The target is a DUF4325 domain-containing protein from Alphaproteobacteria.

Target sequence: MTEISIARDFSRTPGGRFRRHGPFSGEDFRERHLEGALVAALKSGEPIVIQFDGVAGLPSSFLEEAFGGLVRRHPNESVVRLLQFSATERALLPYVALAKQYVQEAAVSA

Starting antibody Fv, with heavy (H:) and light (L:) chains each numbered sequentially: VH: EVQLQQSGPELVKPGASVKISCKTSGYTFTLYVIYWVKQSLGKSLEWIGGNLNFIGETTYKQFFKGKATLTVDKSSSTAYMELRSLTSEDSAVYYCARVDYDPDSTLYFWGQGTSVTVSS VL: DIVMTQSQKFMSTSVGDRVSVTCKSSQNRYLSVAWYQQKPGQSPKALIYSDSKRASGVPDHFTGSGSGTDFTLTISNVQSADLAEYFCQQASLRSSTFGGGTKLEIK

Predicted complex (target, then binder):
């Protein structure tokens, strides 16, 4: 099982959608962290757990590009099952729900 | 105890606007999404849009863009929906509902509904 | 946009019977489906969430199930109090779609 902490492994204050818009973008997070983790997870069958705790806030465009973008680039049902989202901080639960939503929307569109 | 209290019935003329309130209590307003739902007499529930309070955004069903405007007042824990340029097609009961996200996006708590009647 | 279709607008049954209310999604299984009961003059009440889980306080004769794009609310041992309209919903944080509803009549 691979755990990726947004706060510890990337940024406590992620930016917007694309690298061209600024640092710590959803595109940047997907390419630097999610793509490699996905390759490993597809081989092992073990999930990728995305840990939200410690993040100060997240733009919706970050979440859509990182997680929706991953599903669009890898239109495989295993990808959707392999992504898991976790938070223990109550204020971050709606961000977890939004990330799940974007994954679902991308999977339906693929 | 979670409660959503909506404003009272509206009888209005075509072309007017109405603003419906949904005052919430018993929970932390900014942590939850509020949906707005239309139900014309004898018809299905129709999703209008939502106030995504935790991120400061709104979403709308495409049909309702330009018809409905969703706002919030965080200091009073109140969500609002304004309907503009009313026609007889807008006559309905309008609900607000809180979206629960643990464990899933389900509408456990509903307002009592606000009847809007548009007549000449 | 996702369309949720309840093909039966009306169903008639008797107390003690078993009925199944169906709902079909226009799109893929990755949906989370909820079911609501609405009695005349009342706000909708949540019955089922996450396809098959009963909401708090909902009697166990309500059962949700689903496979692929097909979802079912089953009411076993129907009671007179189950006279209502039943709606499926594609449950989601940013958007939602309701089915057209199924009115259950008790003979």
């Amino acid at each position: 099982m691979t755990e990726i902490s947004i706060a510890r492994d990337f940024s406590r204050t992620p930016g917007g959608r694309f690298r061209r818009h600024g640092p710590f973008s959803g595109e940047d997070f997907r390419e630097r962290h999610l793509e490699g983790a996905l390759v490993a997870a597809l081989k092992s069958g073990e999930p990728i757990v995305i840990q939200f705790d410690g993040v100060a806030g997240l733009p919706s465009s970050f979440l859509e590009e990182a997680f929706g973008g991953l599903v669009r680039r890898h239109p495989n049902e295993s990808v959707v099952r392999l992504l898991q989202f976790s938070a223990t901080e109550r204020a971050l639960l709606p961000y977890v729900a939004l990330a799940k939503q974007y994954v679902q929307e991308a999977a339906v569109s693929a | 105890e979670v409660q959503l209290q909506q404003s009272g019935p509206e009888l209005v003329k075509p072309g007017a606007s109405v603003k419906i309130s949904c005052k919430t209590s018993g929970y932390t307003f900014t942590l939850y999404v509020i949906y707005w739902v239309k139900q014309s007499l004898g018809k299905s529930l129709e999703w209008i849009g939502g106030n995504l309070n935790f991120i400061g955004e709104t979403t709308y069903k495409q049909f309702f863009k330009g018809k409905a405007t969703l706002t919030v007042d965080k200091s009073s824990s109140t969500a609002y929906m304004e309907l503009r340029s009313l026609t007889s097609e807008d006559s309905a009961v309008y609900y607000c509902a809180r979206v629960d996200y643990d464990p899933d996006s389900t509408l456990y708590f509903w307002g009592q509904g606000t009847s809007v009647t548009v007549s000449s | 946009d996702i369309v949720m279709t309840q093909s039966q607008k009306f169903m008639s049954t008797s107390v003690g019977d078993r009925v199944s209310v169906t709902c079909k999604s226009s799109q893929n299984r990755y949906l989370s489906v909820a079911w609501y009961q609405q009695k005349p003059g009342q706000s909708p009440k949540a019955l089922i969430y996450s396809d098959s889980k009963r909401a708090s306080g909902v009697p166990d004769h309500f059962t949700g199930s689903g496979s692929g794009t097909d979802f079912t609310l089953t009411i076993s041992n129907v009671q007179s109090a189950d006279l209502a309209e039943y709606f499926c919903q594609q449950a989601s944080l940013r958007s939602s779609t309701f089915g057209g509803g199924t009115k259950l009549e008790i003979k």

All structures and binding changes described here were predicted by a computational model, and none was measured.

The first candidate combined H:Asn53→Pro with L:Arg94→Lys and left predicted binding essentially unchanged. Neither residue at H:53, in CDR-H2, made steady contact. In CDR-L3, L:Arg94 had rested against the target's Leu98, Gln101 and Tyr102. Lysine, also long and positive, kept Leu98 and hydrogen-bonded to Tyr102 but let go of Gln101, while L:Tyr30 lost a backbone hydrogen bond to the target's Gln104. The starting design remained the parent sequence.

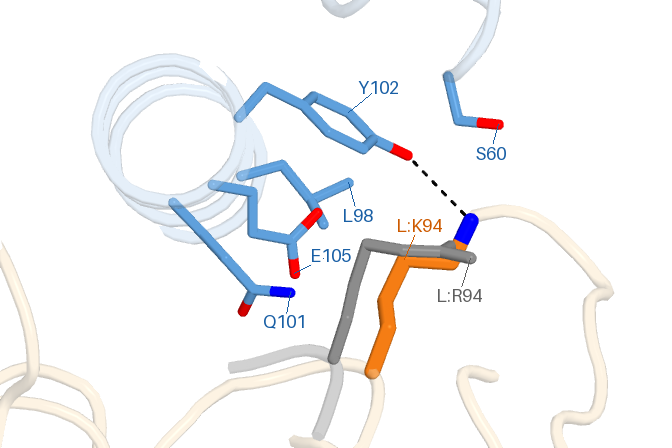
L:Arg94→Lys near the target's Leu98, Gln101 and Tyr102, with the old side chain gray, the new one orange and target residues blue. Only one of the repeated predictions is pictured each time, with dashes for its possible hydrogen bonds; the discussion ignores those that don't recur across predictions.

H:Tyr101→Leu with L:Tyr30→Asn was predicted to weaken binding sharply. H:Tyr101, in CDR-H3, had lain against the target's Leu93, Pro94 and Ala97, and L:Tyr30, in CDR-L1, against Val80 and Ala107. The model could not place this candidate reliably, perhaps because smaller side chains covered those nonpolar patches less well than aromatic rings.

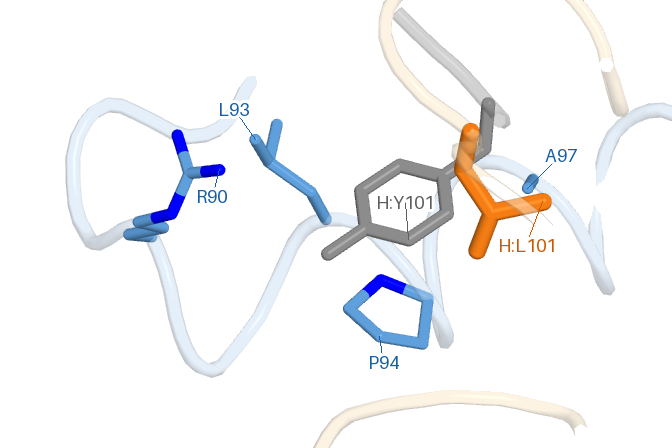
H:Tyr101→Leu beside the target's Leu93, Pro94 and Ala97.

Pairing H:Asn53→Pro with L:Ser92→Arg gave a better predicted binder. The proline again made no steady contact. In CDR-L3, serine's hydrogen bond to the target's Gln101 gave way to packing by the longer arginine. L:Arg29 gained a hydrogen bond to the backbone of Ala107, although H:Phe54 left Leu98 and L:Tyr30 lost its backbone bond to Gln104. Arginine's reach may have helped, but it was not tested alone. Both substitutions entered the parent sequence.

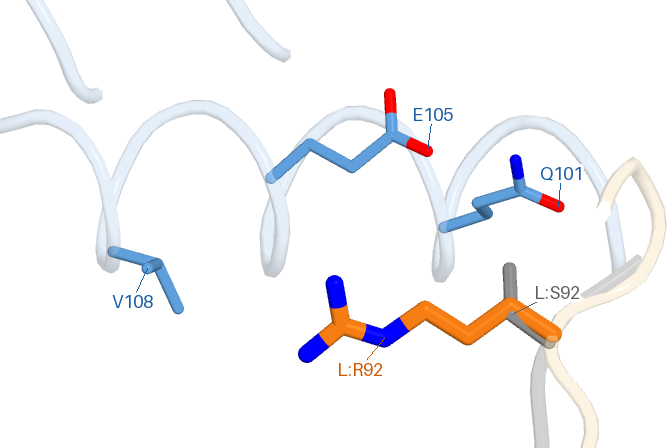
L:Ser92→Arg among the target's Gln101, Glu105 and Val108.

Predicted binding fell steeply with L:Tyr30→Gly and L:Arg94→Pro. In the new parent sequence, L:Tyr30 hydrogen-bonded to the target's Glu77 and nestled against Val80, Gln104, Ala107 and Val108. L:Arg94 touched Leu98 and Gln101, bonding to the latter through its backbone. No dependable complex emerged. Glycine has no side chain to fill the tyrosine's place, and proline restricts the backbone and removes its amide hydrogen, so either could have been costly.

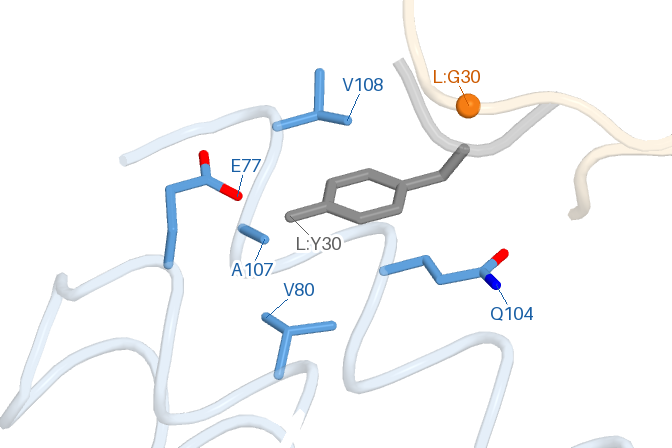
L:Tyr30→Gly, laid onto the parent's pose, near the target's Glu77, Val80, Gln104, Ala107 and Val108.

L:Tyr30→Lys together with L:Arg94→Ser made a much poorer predicted binder, with no trustworthy binding geometry. Lysine might in principle pair with the target's Glu77, but it lacks the flat face that tyrosine offered Val80 and Ala107. Serine was probably too short to cover Leu98 as arginine had.

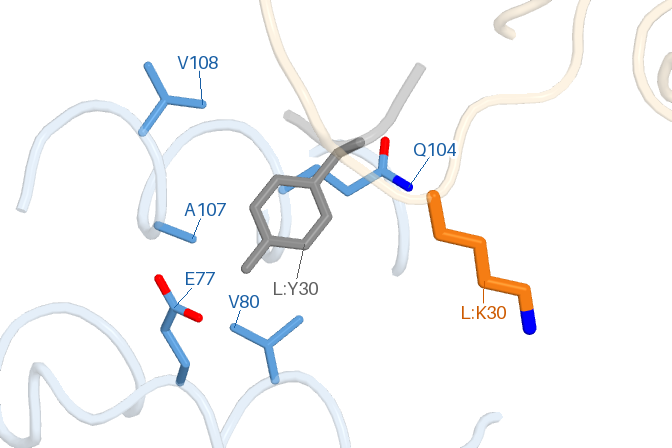
L:Tyr30→Lys beside the target's Glu77, Val80 and Ala107.

Two CDR-H2 substitutions, H:Phe54→Ile and H:Glu57→Pro, were predicted to weaken binding greatly. H:Phe54 had pressed against the target's Pro94 and Tyr95, with a backbone hydrogen bond to Tyr95, and H:Glu57 had bonded to Ser60. The new arrangement was too uncertain to read. Aromatic rings stack well on proline and tyrosine, which isoleucine cannot imitate, and the added proline may have reshaped the loop.

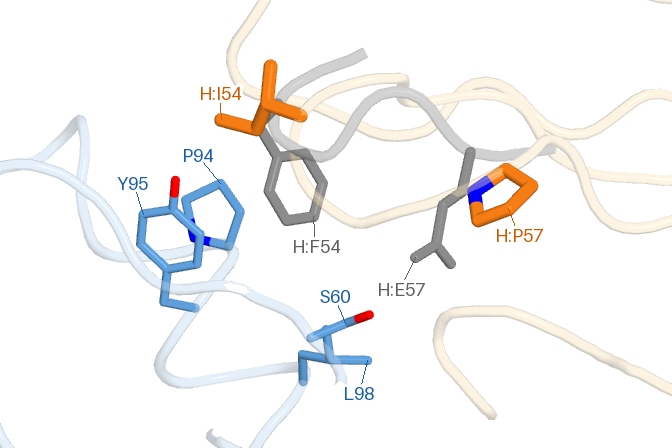
H:Phe54→Ile and H:Glu57→Pro near the target's Ser60, Pro94, Tyr95 and Leu98.

The candidate carrying H:Glu57→Ile and L:Arg92→Leu was a far poorer predicted binder. Both substitutions put hydrocarbon where charged side chains had met polar target residues, Ser60 for the glutamate and Gln101 for the arginine. That mismatch is a plausible cause, though the model found no convincing placement to confirm it.

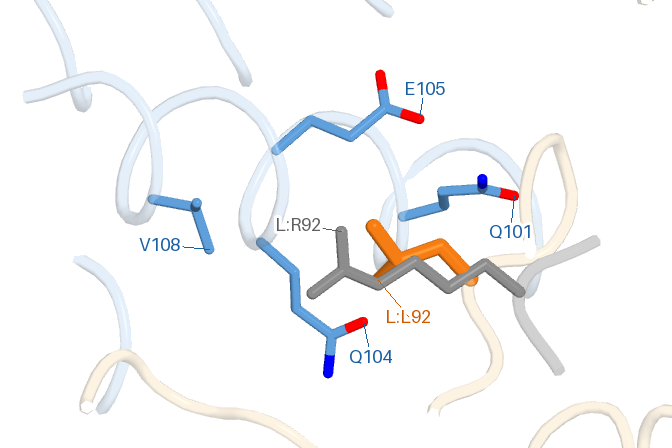
L:Arg92→Leu near the target's Gln101, Gln104 and Glu105.

With H:Glu57→Asn and L:Arg94→Glu, predicted binding weakened considerably. The shorter asparagine no longer reached the target's Ser60. L:Glu94 stayed on Leu98 and bonded to Tyr102 but gave up Gln101, much as lysine had, and L:Arg92 gained a salt bridge to Glu105. However, H:Phe54 stopped packing on Tyr95, and L:Tyr30 slipped off Val80 and Ala107. The new polar bonds apparently could not make up for the lost aromatic packing.

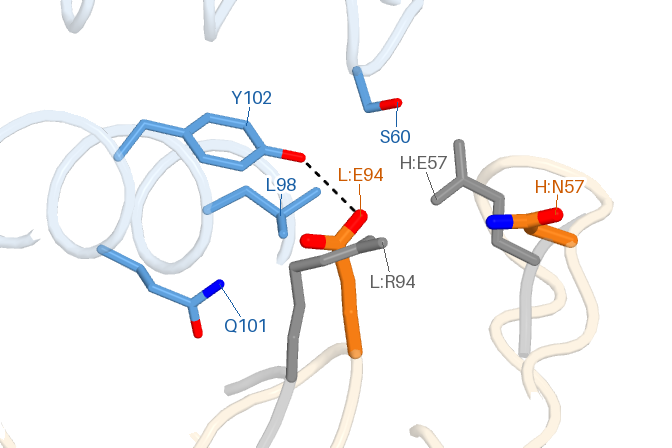
L:Arg94→Glu and H:Glu57→Asn with the target's Ser60, Leu98, Gln101 and Tyr102.

H:Asp102→Ala plus L:Arg92→Tyr also brought a large predicted loss of binding, and the antibody could not be positioned with confidence. H:Asp102, in CDR-H3, had only grazed the target's Leu93, though it may have supported its own loop. At L:92, a rigid, neutral ring may have suited the surface around Gln101 and Glu105 less well than flexible, positive arginine.

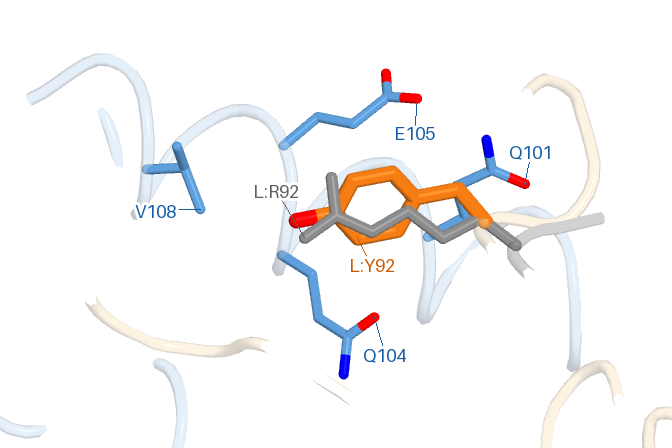
L:Arg92→Tyr near the target's Gln101, Gln104 and Glu105.

Introducing H:Phe54→Trp and L:Tyr30→Glu produced a much weaker predicted binder without a well-defined complex. Tryptophan kept an aromatic face but may have been too bulky for the spot on the target's Pro94 and Tyr95. Glutamate removed the ring at L:30 and would have brought negative charge close to Glu77, the tyrosine's hydrogen-bond partner.

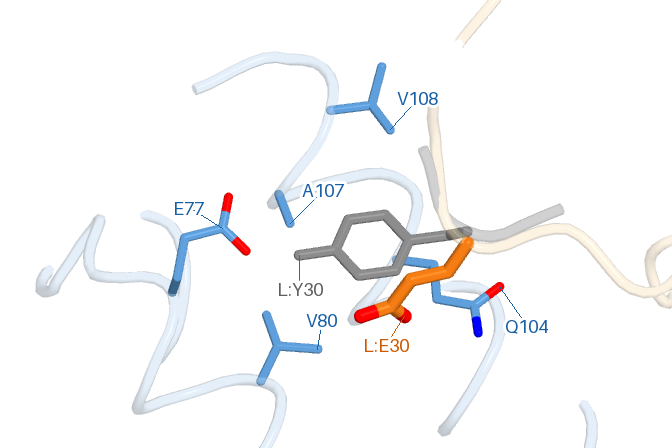
L:Tyr30→Glu, laid onto the parent's pose, beside the target's Glu77, Val80 and Ala107.

H:Pro103→Leu with L:Arg94→Lys was predicted to strengthen binding. Neither residue at H:103, in CDR-H3, touched the target steadily, so any effect there was presumably indirect. Lysine kept Leu98 and exchanged Gln101 for a hydrogen bond to Tyr102. H:Phe54 regained Leu98 and L:Arg92 formed a salt bridge with Glu105, while H:Glu57 lost its bond to Ser60. The same lysine had appeared in a neutral candidate, so the gain belonged to this pair in this background. Both substitutions joined the parent sequence.

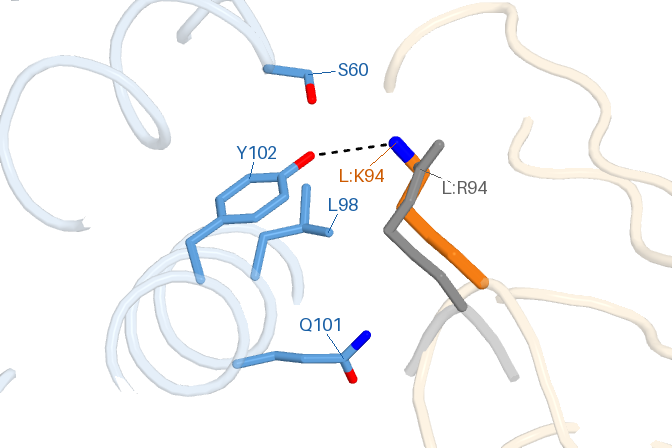
L:Arg94→Lys beside the target's Leu98, Gln101 and Tyr102.

A far poorer predicted binder came from H:Tyr32→Phe and L:Leu93→Phe. Without its hydroxyl, H:32 in CDR-H1 lost a hydrogen bond to the target's Arg90. L:Leu93 had fitted against Ala97 and Leu98 with a backbone bond to Gln101, whereas phenylalanine merely brushed Gln101 and Glu105. The L:Arg92 salt bridge also broke. H:Ile55 and H:Glu57 picked up contacts with Ser60, which did not appear to compensate.

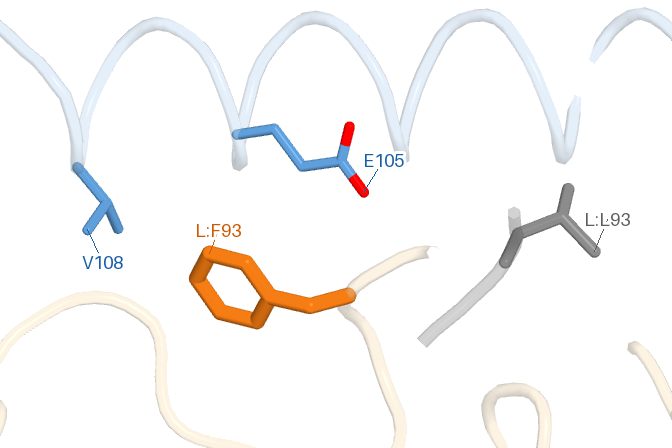
L:Leu93→Phe near the target's Glu105 and Val108, with the old binder laid onto the new pose.

L:Tyr30→Lys and L:Arg92→Ser together were predicted to weaken binding severely. Lysine only skimmed the target's Glu77 and Gln104, abandoning the tyrosine's nonpolar partners, and serine gave up the Glu105 salt bridge for a faint touch on Gln101. Neighbors in CDR-L1 came loose too: L:Gln27 left Val108, and L:Arg29 lost its salt bridge to Glu77 and its bond to Ala107. H:Glu57 recovered Ser60 and L:Leu93 added packing on Gln101, but the light chain's hold seemed to matter more.

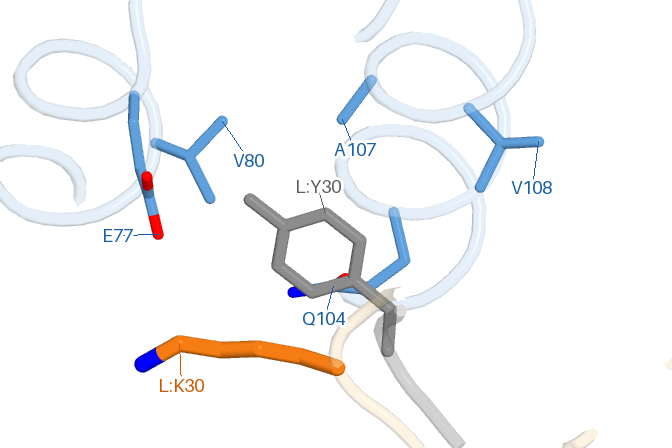
L:Tyr30→Lys among the target's Glu77, Val80, Gln104, Ala107 and Val108.

Combining H:Ile55→Leu with L:Leu93→Phe lowered predicted binding a great deal. In CDR-H2, leucine kept the target's Tyr95 and added Pro59. This time L:Phe93 retained its predecessor's contacts and also reached Pro94, and H:Glu57 bonded to Ser60. Against that, H:Phe54 lost Leu98 and L:Tyr30 lost its bond to Glu77. These contacts did not readily explain so large a drop.

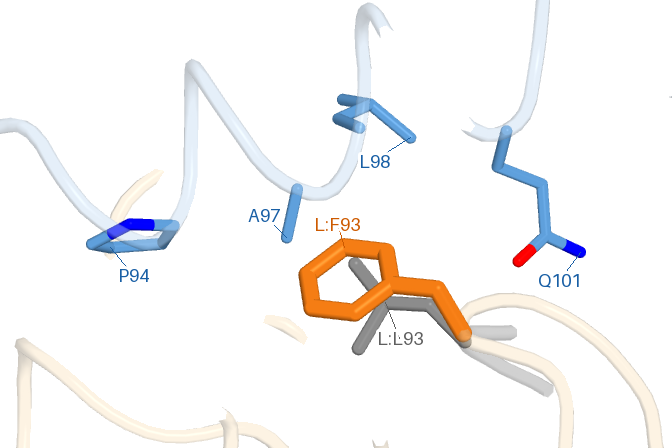
L:Leu93→Phe against the target's Pro94, Ala97, Leu98 and Gln101.

H:Phe54→Tyr alongside L:Leu93→Arg yielded a far weaker predicted binder whose placement was unreliable. Both original side chains had leaned on the target's Leu98, with H:Phe54 also covering Pro94 and Tyr95. Adding a hydroxyl and a bulky charged group may have crowded this largely nonpolar patch or buried polar atoms without partners.

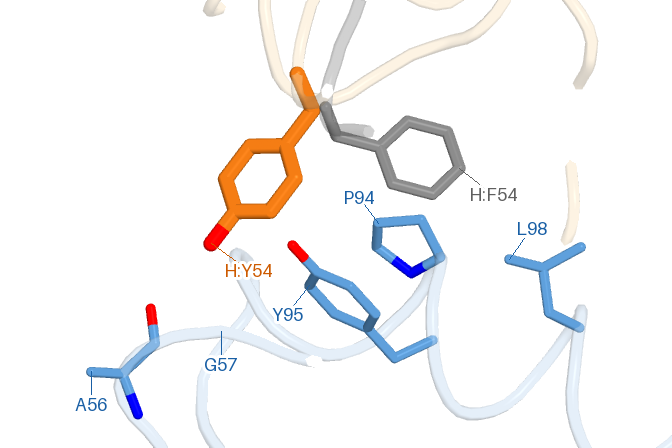
H:Phe54→Tyr, laid onto the parent's pose, near the target's Pro94, Tyr95 and Leu98.

The best design overall carried H:Asn53→Pro, H:Pro103→Leu, L:Ser92→Arg and L:Arg94→Lys. It was a far better predicted binder than the start, with moderate confidence in its modelled interface.

Final sequence: VH: EVQLQQSGPELVKPGASVKISCKTSGYTFTLYVIYWVKQSLGKSLEWIGGNLPFIGETTYKQFFKGKATLTVDKSSSTAYMELRSLTSEDSAVYYCARVDYDLDSTLYFWGQGTSVTVSS VL: DIVMTQSQKFMSTSVGDRVSVTCKSSQNRYLSVAWYQQKPGQSPKALIYSDSKRASGVPDHFTGSGSGTDFTLTISNVQSADLAEYFCQQARLKSSTFGGGTKLEIK

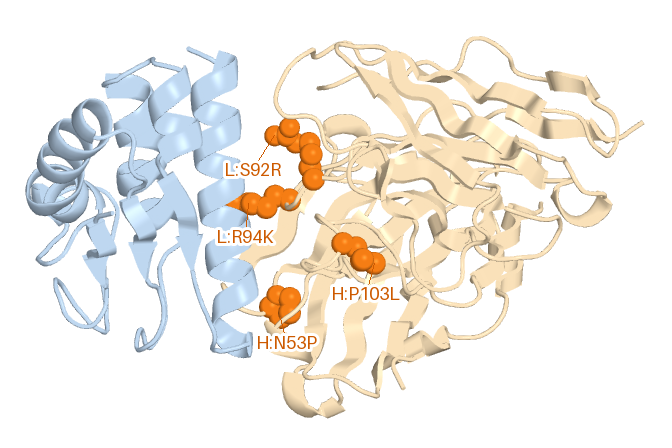
The whole final complex, with the target pale blue, the binder pale orange and side chains that differ from the start as orange spheres.

Because substitutions came in pairs, preferences at single positions remain inferences. The predictions favor covering the target's helical patch of Pro94, Tyr95, Ala97 and Leu98 with aromatic rings at H:Phe54 and H:Tyr101 and aliphatic side chains at H:Ile55 and L:Leu93, whose backbone also bonds to Gln101. They favor tyrosine at L:30, where the ring covers Val80, Ala107 and Val108 and the hydroxyl can reach Glu77.

Around these anchors, the model prefers long, positive side chains: L:Arg29 for Glu77, L:Arg92 for Glu105, and L:Lys94 along Leu98 and Tyr102. It also favors keeping the H:Tyr32 hydroxyl for Arg90, whereas the bond to Ser60 looks dispensable. The predictions argue against replacing L:Tyr30 with small or charged residues, altering the H:Phe54 ring, enlarging L:Leu93, or removing the positive charge at L:92 or L:94.